# Side-chain swaps in a minibinder against CheW

The surface covered by this binder lies mostly on the β-strands of its target, the chemotaxis protein CheW. It combines nonpolar side chains, charged residues and exposed backbone groups, with a short helical stretch alongside. The binder was a 78-residue minibinder.

Target sequence: MSTYDVLLVNVSDQAYALPLLQIQEIRGWSPVNPLPDTDAACLGVLNLRGHVLPVFDARMILGKPAAEPKPQDVIVVAMLDGKPLGLLVDSVSDIVEIAAGNISRADQGETWSSGLVEGIATVGEQLVPVLALQKLTGNRLPAIAQAA

Starting binder sequence: FSENDVIVQLFPKNDPSRPLTYRVPGELTPEFIREARREVKKTNYLGIIKPAAEQPPFREIDAVLTYEQIIEVIKRLQ

In silico complex, binder last:
Amino acid sequence: MSTYDVLLVNVSDQAYALPLLQIQEIRGWSPVNPLPDTDAACLGVLNLRGHVLPVFDARMILGKPAAEPKPQDVIVVAMLDGKPLGLLVDSVSDIVEIAAGNISRADQGETWSSGLVEGIATVGEQLVPVLALQKLTGNRLPAIAQAA
Amino acid sequence: FSENDVIVQLFPKNDPSRPLTYRVPGELTPEFIREARREVKKTNYLGIIKPAAEQPPFREIDAVLTYEQIIEVIKRLQ
Repeated sequence: MSTYDVLLVNVSDQAYALPLLQIQEIRGWSPVNPLPDTDAACLGVLNLRGHVLPVFDARMILGKPAAEPKPQDVIVVAMLDGKPLGLLVDSVSDIVEIAAGNISRADQGETWSSGLVEGIATVGEQLVPVLALQKLTGNRLPAIAQAA
Repeated sequence: FSENDVIVQLFPKNDPSRPLTYRVPGELTPEFIREARREVKKTNYLGIIKPAAEQPPFREIDAVLTYEQIIEVIKRLQ
């Protein structure tokens, strides 16, 4: 494959890229049902057209300052290992095709988190971290969501 | 409906609560993706284009459109 498609999102005034292949849809923030005794990054569950999915706060996962969800925030719905989940971000900005030579792994030097960044994409003149969705949520899922 | 049909979601950047969702009969081709994505980039929308088999089983659909019709819809959003 000669291209790598990403969704550009913003979290606490910083741009990140999400692999588009894993993304099912984008929707506006809507209140979720909190789950007791769960990871603080899990805001709760959302009923999306009859399907229940956990929603995670990207700010909490990425170690950003706490912030209340706002009406203009966006839930990115992704499919991981056949299971849907939501990732709350501040906004979405673009979908871009990245040439394979414009993605570098972030495996040495400065890291953005413990394995949460799978690479760095060059988008125009900007360097944008590409997030490993599997590691963002697979290591943080509550026991109830993991059973789903 | 066919699992090979294409789902096109047009997500307005300024109103994230109001996506437009269309079903386009026929298999997803690289040519369709390139054309649709090119036209969406001229708008204030994002486009998620995927086979129906990759979407939740029950989805609200605003219309069923042909290839030519969905391209025209996108062009009118400009």

All structures and binding effects described here came from computation, and none was measured. Each step made swaps in the binder and was compared with the baseline, the best design up to that point, beginning with the starting sequence.

## Step 1: Lys41 to Glu and Ile48 to Met

Lys41, in the binder's first helix, formed a salt bridge with target Asp94 and a hydrogen bond to the backbone of target Ile95. Ile48, in its third strand, rested against target Ile26.

According to the prediction, the swaps compromised binding, and they were dropped. The variant could not be placed reliably on CheW. Glutamate would plausibly repel Asp94, and its side chain cannot donate lysine's hydrogen bond, though methionine may also have contributed.

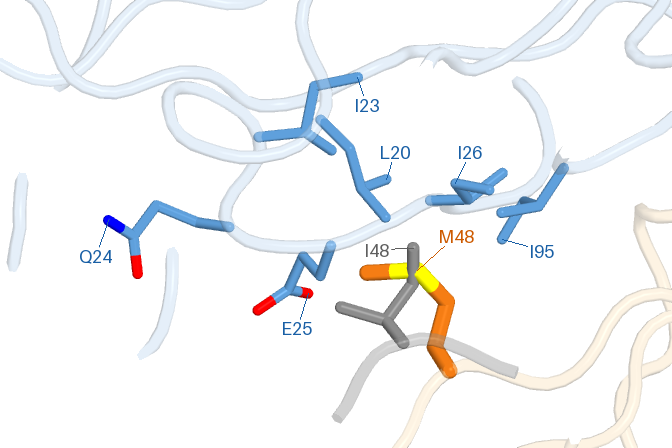
Ile48 to Met, with the old side chain gray, the new one orange and target residues, including Ile23, Ile26 and Ile95, blue. Each close-up shows one of several predicted models, with close polar atoms joined by dashes; some don't hold up in repeat predictions, and the text doesn't count them.

## Step 2: Arg37 to Lys and Leu46 to Gln

Arg37, in the first helix, formed a salt bridge with target Asp5. Leu46, in the third strand, lay against target Val92, Asp94 and Ile95.

With these swaps present, predicted binding was greatly diminished, and the baseline stayed. No dependable model of the complex emerged. Glutamine may have brought a polar amide into a largely nonpolar contact, while lysine kept arginine's charge but lacked its reach.

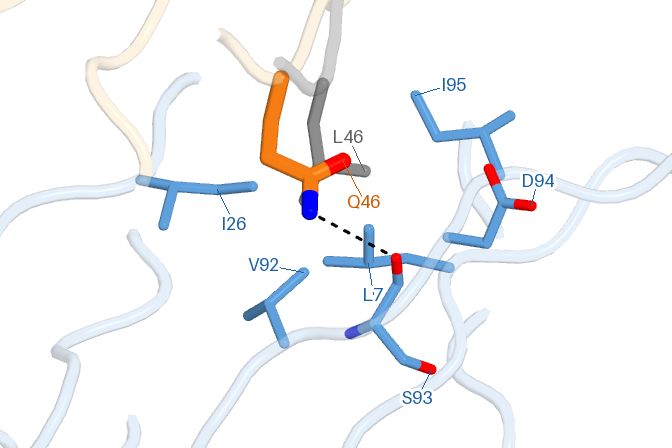
Leu46 to Gln, near target Val92, Asp94 and Ile95.

## Step 3: Arg37 to Leu and Ile48 to Phe

Leucine replaced the arginine paired with target Asp5, and an aromatic ring replaced the isoleucine touching target Ile26.

In this variant, modelled recognition of CheW was poorer than in the baseline, which was retained. The new contacts were uncertain. Leucine cannot form a salt bridge and phenylalanine may have crowded its neighbours, so either could account for the decline.

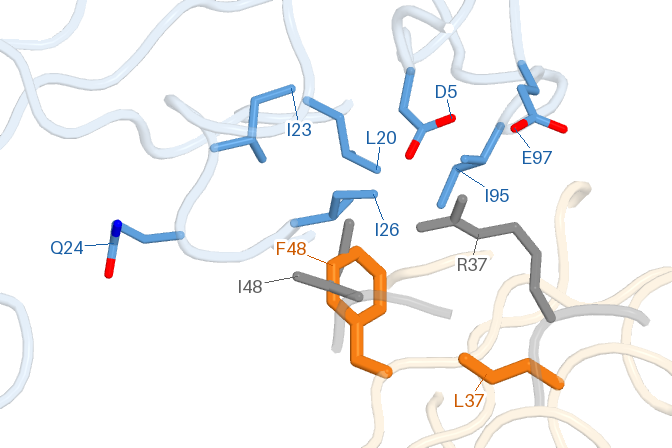
Ile48 to Phe and Arg37 to Leu, with target Asp5, Ile26 and Ile95.

## Step 4: Lys13 to Gly and Arg37 to Ser

Lys13, in a binder loop, hydrogen-bonded to the backbone of target Ser93, while Arg37 reached target Asp5.

The computed result was a regression from the baseline, so neither swap was kept. The binding geometry was unresolved, but both replacements were probably too short to reach the old partners, and glycine may have loosened the loop.

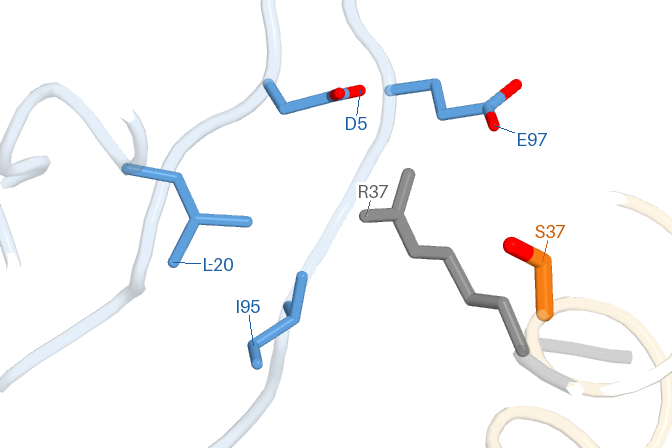
Arg37 to Ser, with the variant laid onto the earlier design's pose near target Asp5 and Glu97.

## Step 5: Arg37 to Ile and Leu46 to Ile

Isoleucine replaced both the partner of target Asp5 and the leucine covering target Val92, Asp94 and Ile95.

The calculations suggested that the pair weakened binding, and it was set aside. No trustworthy placement was found. Loss of the positive charge is one likely cause. Isoleucine also branches closer to the backbone than leucine, so it need not fit the same space.

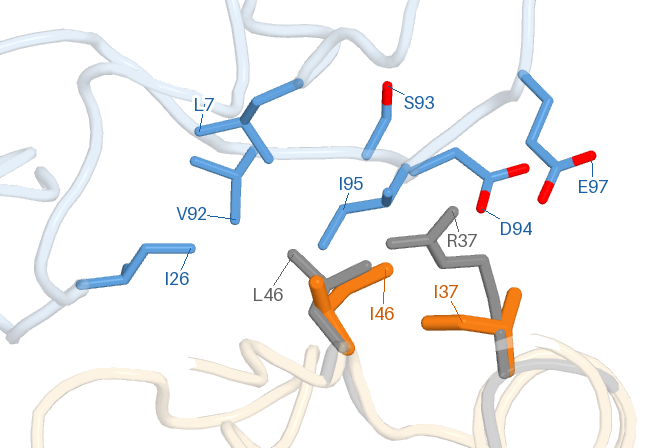
Leu46 to Ile and Arg37 to Ile, overlaid on the earlier design's pose beside target Val92, Asp94 and Ile95.

## Step 6: Ile48 to Gly and Glu54 to Ser

Ile48 touched target Ile26, and Glu54, in a binder loop, made a backbone hydrogen bond with target Gln24.

In the presence of these swaps, modelled binding appeared reduced, leaving the baseline in place. The contacts could not be established. Glycine presumably gave up nonpolar packing, and it tends to destabilize strands. Serine's role was unclear, since it retains the same backbone groups.

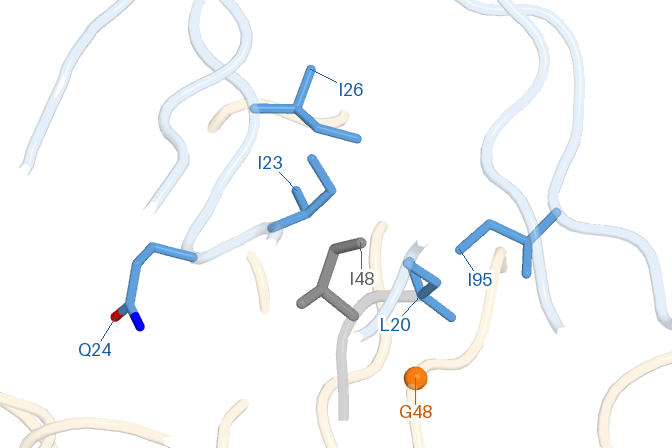
Ile48 to Gly, beside target Ile23, Ile26 and Ile95.

## Step 7: Lys50 to Gln and Arg59 to Lys

Lys50, in the third strand, hydrogen-bonded to the backbones of target Leu20, Leu21 and Ile23. The binder's loop residue Arg59 formed a salt bridge with target Glu25 and lay against target Arg49 despite their like charges.

This variant was predicted to recognize CheW less well than the baseline and was discarded. Its position remained uncertain. Backbone carbonyls suit lysine's charged tip, which neutral glutamine may have replaced poorly. At position 59, lysine may have missed Glu25.

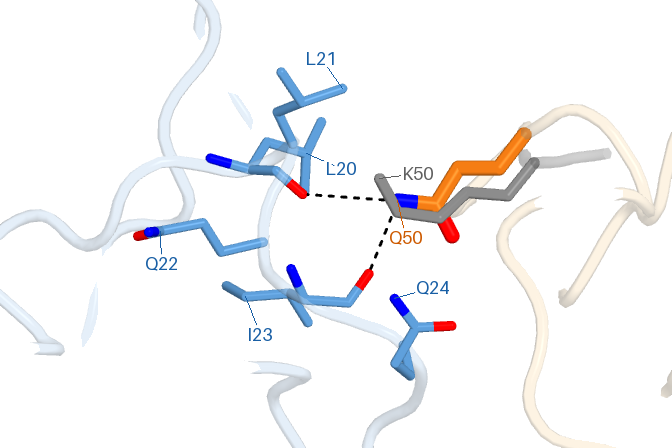
Lys50 to Gln, with target Leu20, Leu21 and Ile23.

## Step 8: Lys13 to Arg and Arg37 to Asn

These swaps altered the lysine bonded to the backbone of target Ser93 and the arginine paired with target Asp5.

Predicted binding fell below the baseline, and both were dropped. Without a reliable structure, the cause could only be inferred: asparagine is short and neutral, while arginine's broader tip may not have suited position 13.

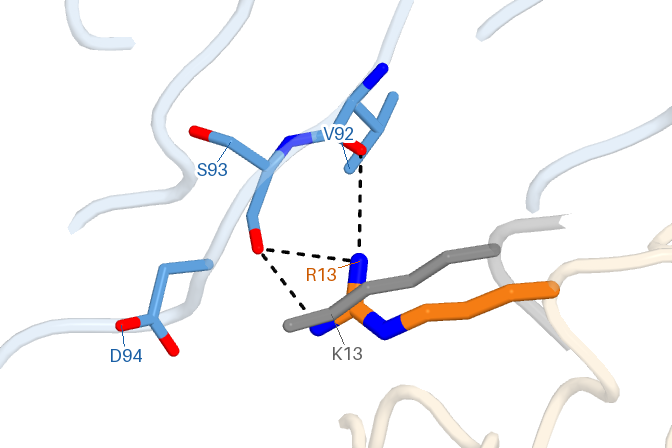
Lys13 to Arg, near target Val92, Ser93 and Asp94.

## Step 9: Arg37 to Asn and Glu54 to Ser

Asparagine again replaced the partner of target Asp5, now alongside serine at the position whose backbone bonded to target Gln24.

By the computed comparison, the combination impaired binding, and the starting design remained the baseline. The complex was again poorly defined. The shared loss of Arg37 offered a plausible link with earlier declines, although that residue had never been changed alone.

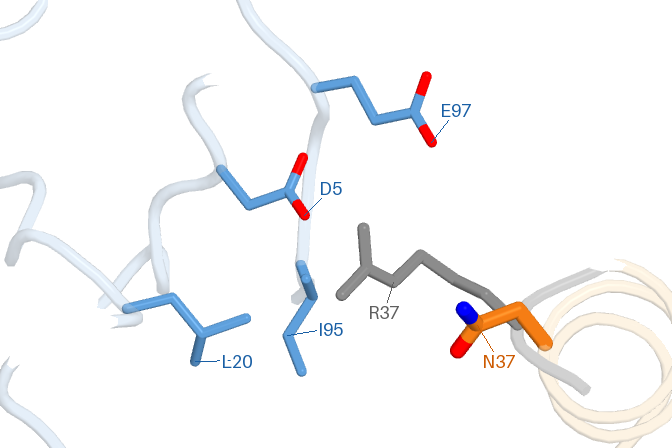
Arg37 to Asn, with target Asp5, Ile95 and Glu97.

## Step 10: Pro16 to Leu and Pro56 to Lys

Both prolines sat in binder loops. Pro16 touched target Gly28 and shared a backbone-to-backbone hydrogen bond with it, whereas Pro56 only grazed target Arg49.

With both replaced, predicted binding was enhanced, and this variant became the baseline. Leu16 packed against target Ile26, Arg27 and Val74, and the backbone of Lys56 hydrogen-bonded to target Gln24. Leucine probably covered more nonpolar surface, while replacing proline frees the backbone and restores an amide hydrogen. Either swap could have supplied the gain.

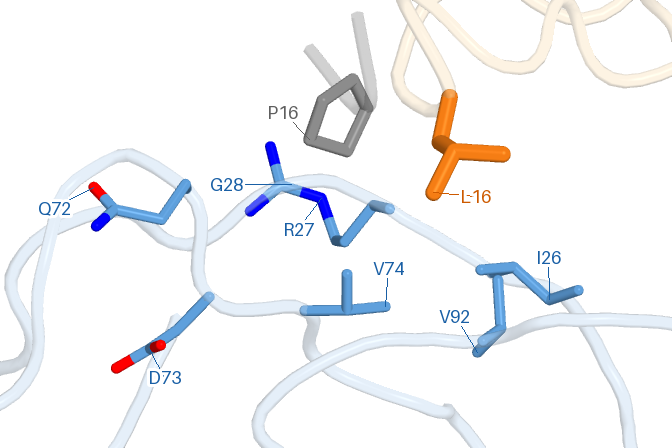
Pro16 to Leu, among target Ile26, Arg27, Gly28 and Val74.

## Step 11: Gln55 to Met and Pro57 to Leu

Gln55 and Pro57 flanked the binder's new Lys56, and each made only glancing contact with target Gln24.

In this variant, modelled recognition was greatly improved over the baseline, and both swaps were carried forward. Met55 rested on Gln24. Leu57 made a backbone hydrogen bond to that residue and nestled against target Gln24, His51, Met79 and Pro84, while Lys56 gained contact with Met79. The loop seemed to have settled onto the target, combining backbone bonding with nonpolar packing.

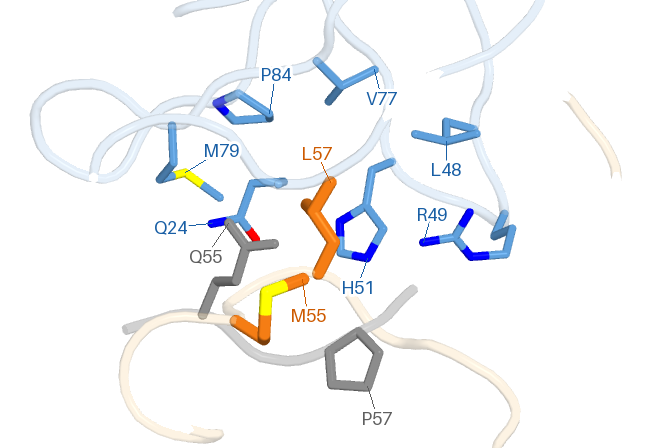
Pro57 to Leu and Gln55 to Met, with the old binder laid onto the new pose near target Gln24, His51, Met79 and Pro84.

## Step 12: Lys56 to Asn and Leu57 to Ser

Both old residues bonded through their backbones to target Gln24. Lys56 also touched target Met79, and Leu57 covered the patch around target His51, Met79 and Pro84.

The prediction was a large regression, and the swaps were rejected. Asn56 preserved its predecessor's contacts, but Ser57 held none steadily. New packing of binder Ile48 on target Ile95 and binder Phe58 on target His51 did not compensate. Serine was probably too small and polar to stand in for leucine.

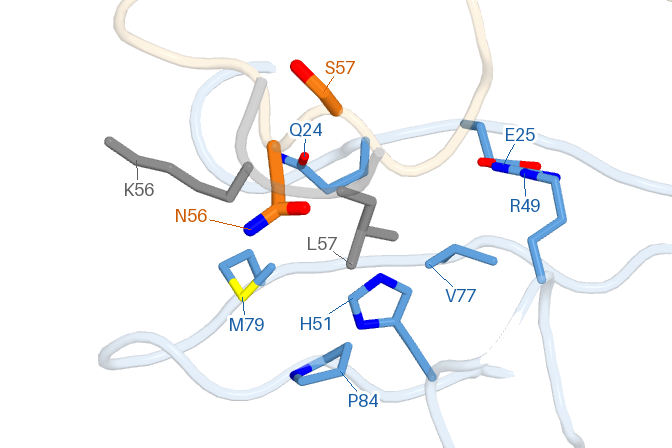
Leu57 to Ser and Lys56 to Asn, with target Gln24, His51, Met79 and Pro84.

## Step 13: Asn14 to Lys and Ile33 to Lys

Neither Asn14, in a loop, nor Ile33, in the first helix, had a lasting contact with CheW.

According to the model, these swaps boosted binding, and both joined the baseline. Lys33 formed a salt bridge with target Asp5, which Arg37 also engaged, while Lys14 found no stable partner. The added bridge was the likeliest explanation, though an indirect effect of Lys14 could not be excluded.

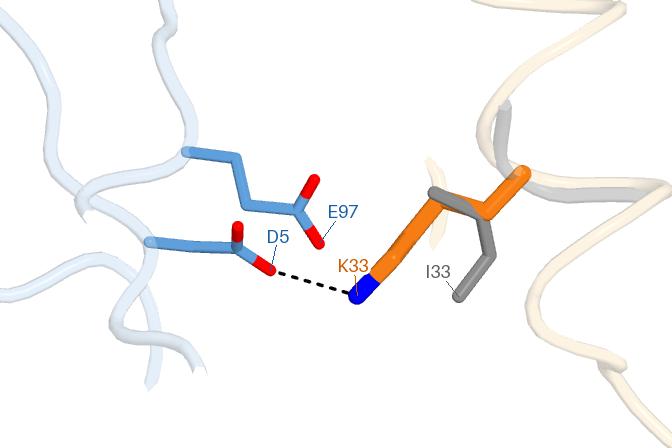
Ile33 to Lys, near target Asp5 and Glu97.

## Step 14: Lys41 to Ala and Lys50 to Ile

Lys41 engaged target Asp94 and the backbone of target Ile95. Lys50 bonded to the backbones of target Leu20, Leu21 and Ile23, and also leaned on Leu21.

Without these lysines, computed binding was sharply diminished, so the baseline stood. Neither replacement kept a steady target contact, and packing against target Gln24 shifted from binder Met55 to Lys56. Nonpolar side chains cannot supply the lost salt bridge or hydrogen bonds, which probably explained the decline.

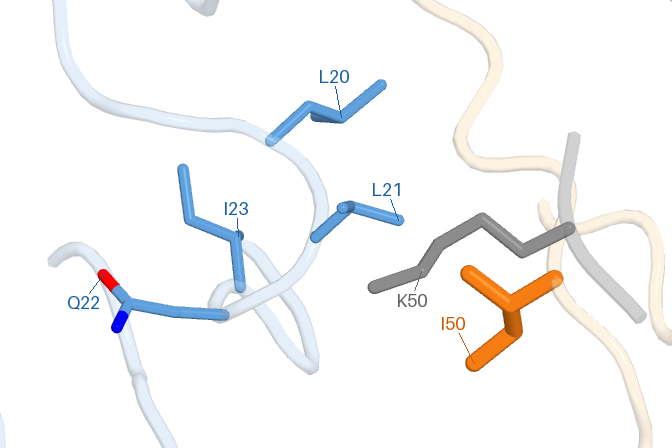
Lys50 to Ile, beside target Leu20, Leu21, Gln22 and Ile23.

## Step 15: Lys41 to Phe and Arg59 to Lys

Lys41 linked the helix to target Asp94 and Ile95, while Arg59 paired with target Glu25 and rested on target Arg49.

This variant's predicted recognition was poorer than the baseline's, and it was not kept. Phe41 merely brushed Asp94. Lys59 lost the bridge to Glu25 yet stayed against the positively charged Arg49. Conserving charge thus seemed to preserve the repulsion without the salt bridge, although either swap may have caused the loss.

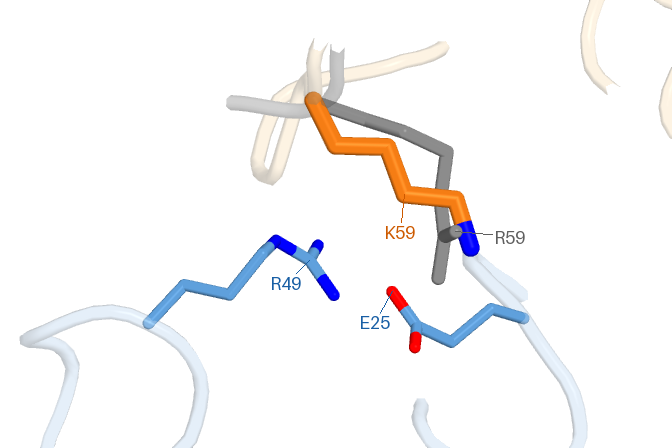
Arg59 to Lys, with target Glu25 and Arg49.

## Step 16: Phe11 to Tyr and Met55 to Glu

Phe11, in the binder's first strand, lay against target Glu25 and Ile26, and Met55 covered target Gln24.

The modelled outcome was a steep fall from the baseline, and neither swap was adopted. No reliable arrangement was obtained. Tyrosine's hydroxyl and glutamate's charge could each be costly to bury, but their effects could not be separated.

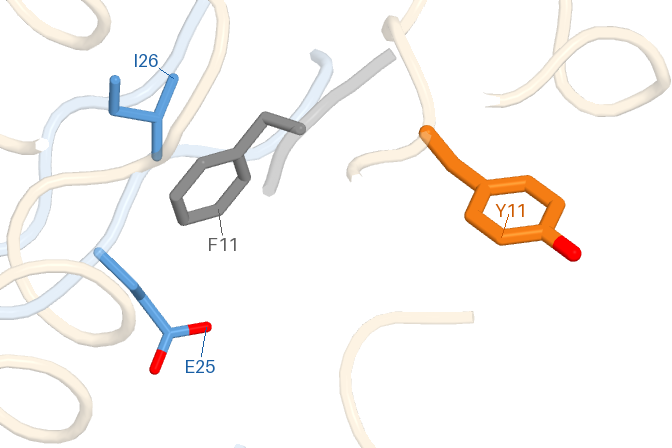
Phe11 to Tyr, with the variant superimposed on the earlier design's pose beside target Glu25 and Ile26.

## The resulting design

The best design was the variant from step 13, predicted to bind far better than the start. It carried Pro16 to Leu, Pro56 to Lys, Gln55 to Met, Pro57 to Leu, Asn14 to Lys and Ile33 to Lys.

Final binder sequence: FSENDVIVQLFPKKDLSRPLTYRVPGELTPEFKREARREVKKTNYLGIIKPAAEMKLFREIDAVLTYEQIIEVIKRLQ

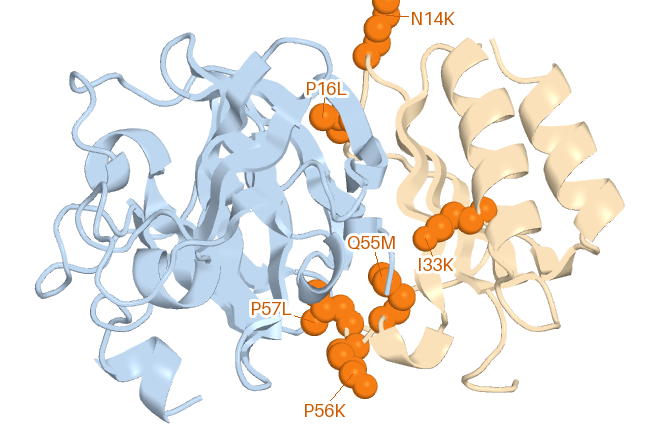
The whole final complex, with CheW pale blue, the binder pale orange and side chains that differ from the start as orange spheres.

## What CheW wants from a binder

The predictions favored a binder loop whose backbone bonded to target Gln24 at positions 54, 56 and 57, with methionine at 55 and leucine at 57, the latter covering target His51, Met79 and Pro84. They also favored nonpolar side chains on the target's strands: binder Phe11, Leu16 and Ile48 around target Ile26, and binder Leu46 on target Val92.

Around that packing, the preferred side chains were long and positive. Binder Lys33 and Arg37 met target Asp5, Lys41 met target Asp94, Arg59 met target Glu25, and Lys50 bonded to the target backbone at Leu20, Leu21 and Ile23.

Because swaps came in pairs, the contribution of each position remained an inference. Taken together, the predictions argued against prolines at binder positions 16, 56 and 57, against shortening or neutralizing the positive side chains, and against making the packing residues polar or changing their shape, even through apparently conservative swaps.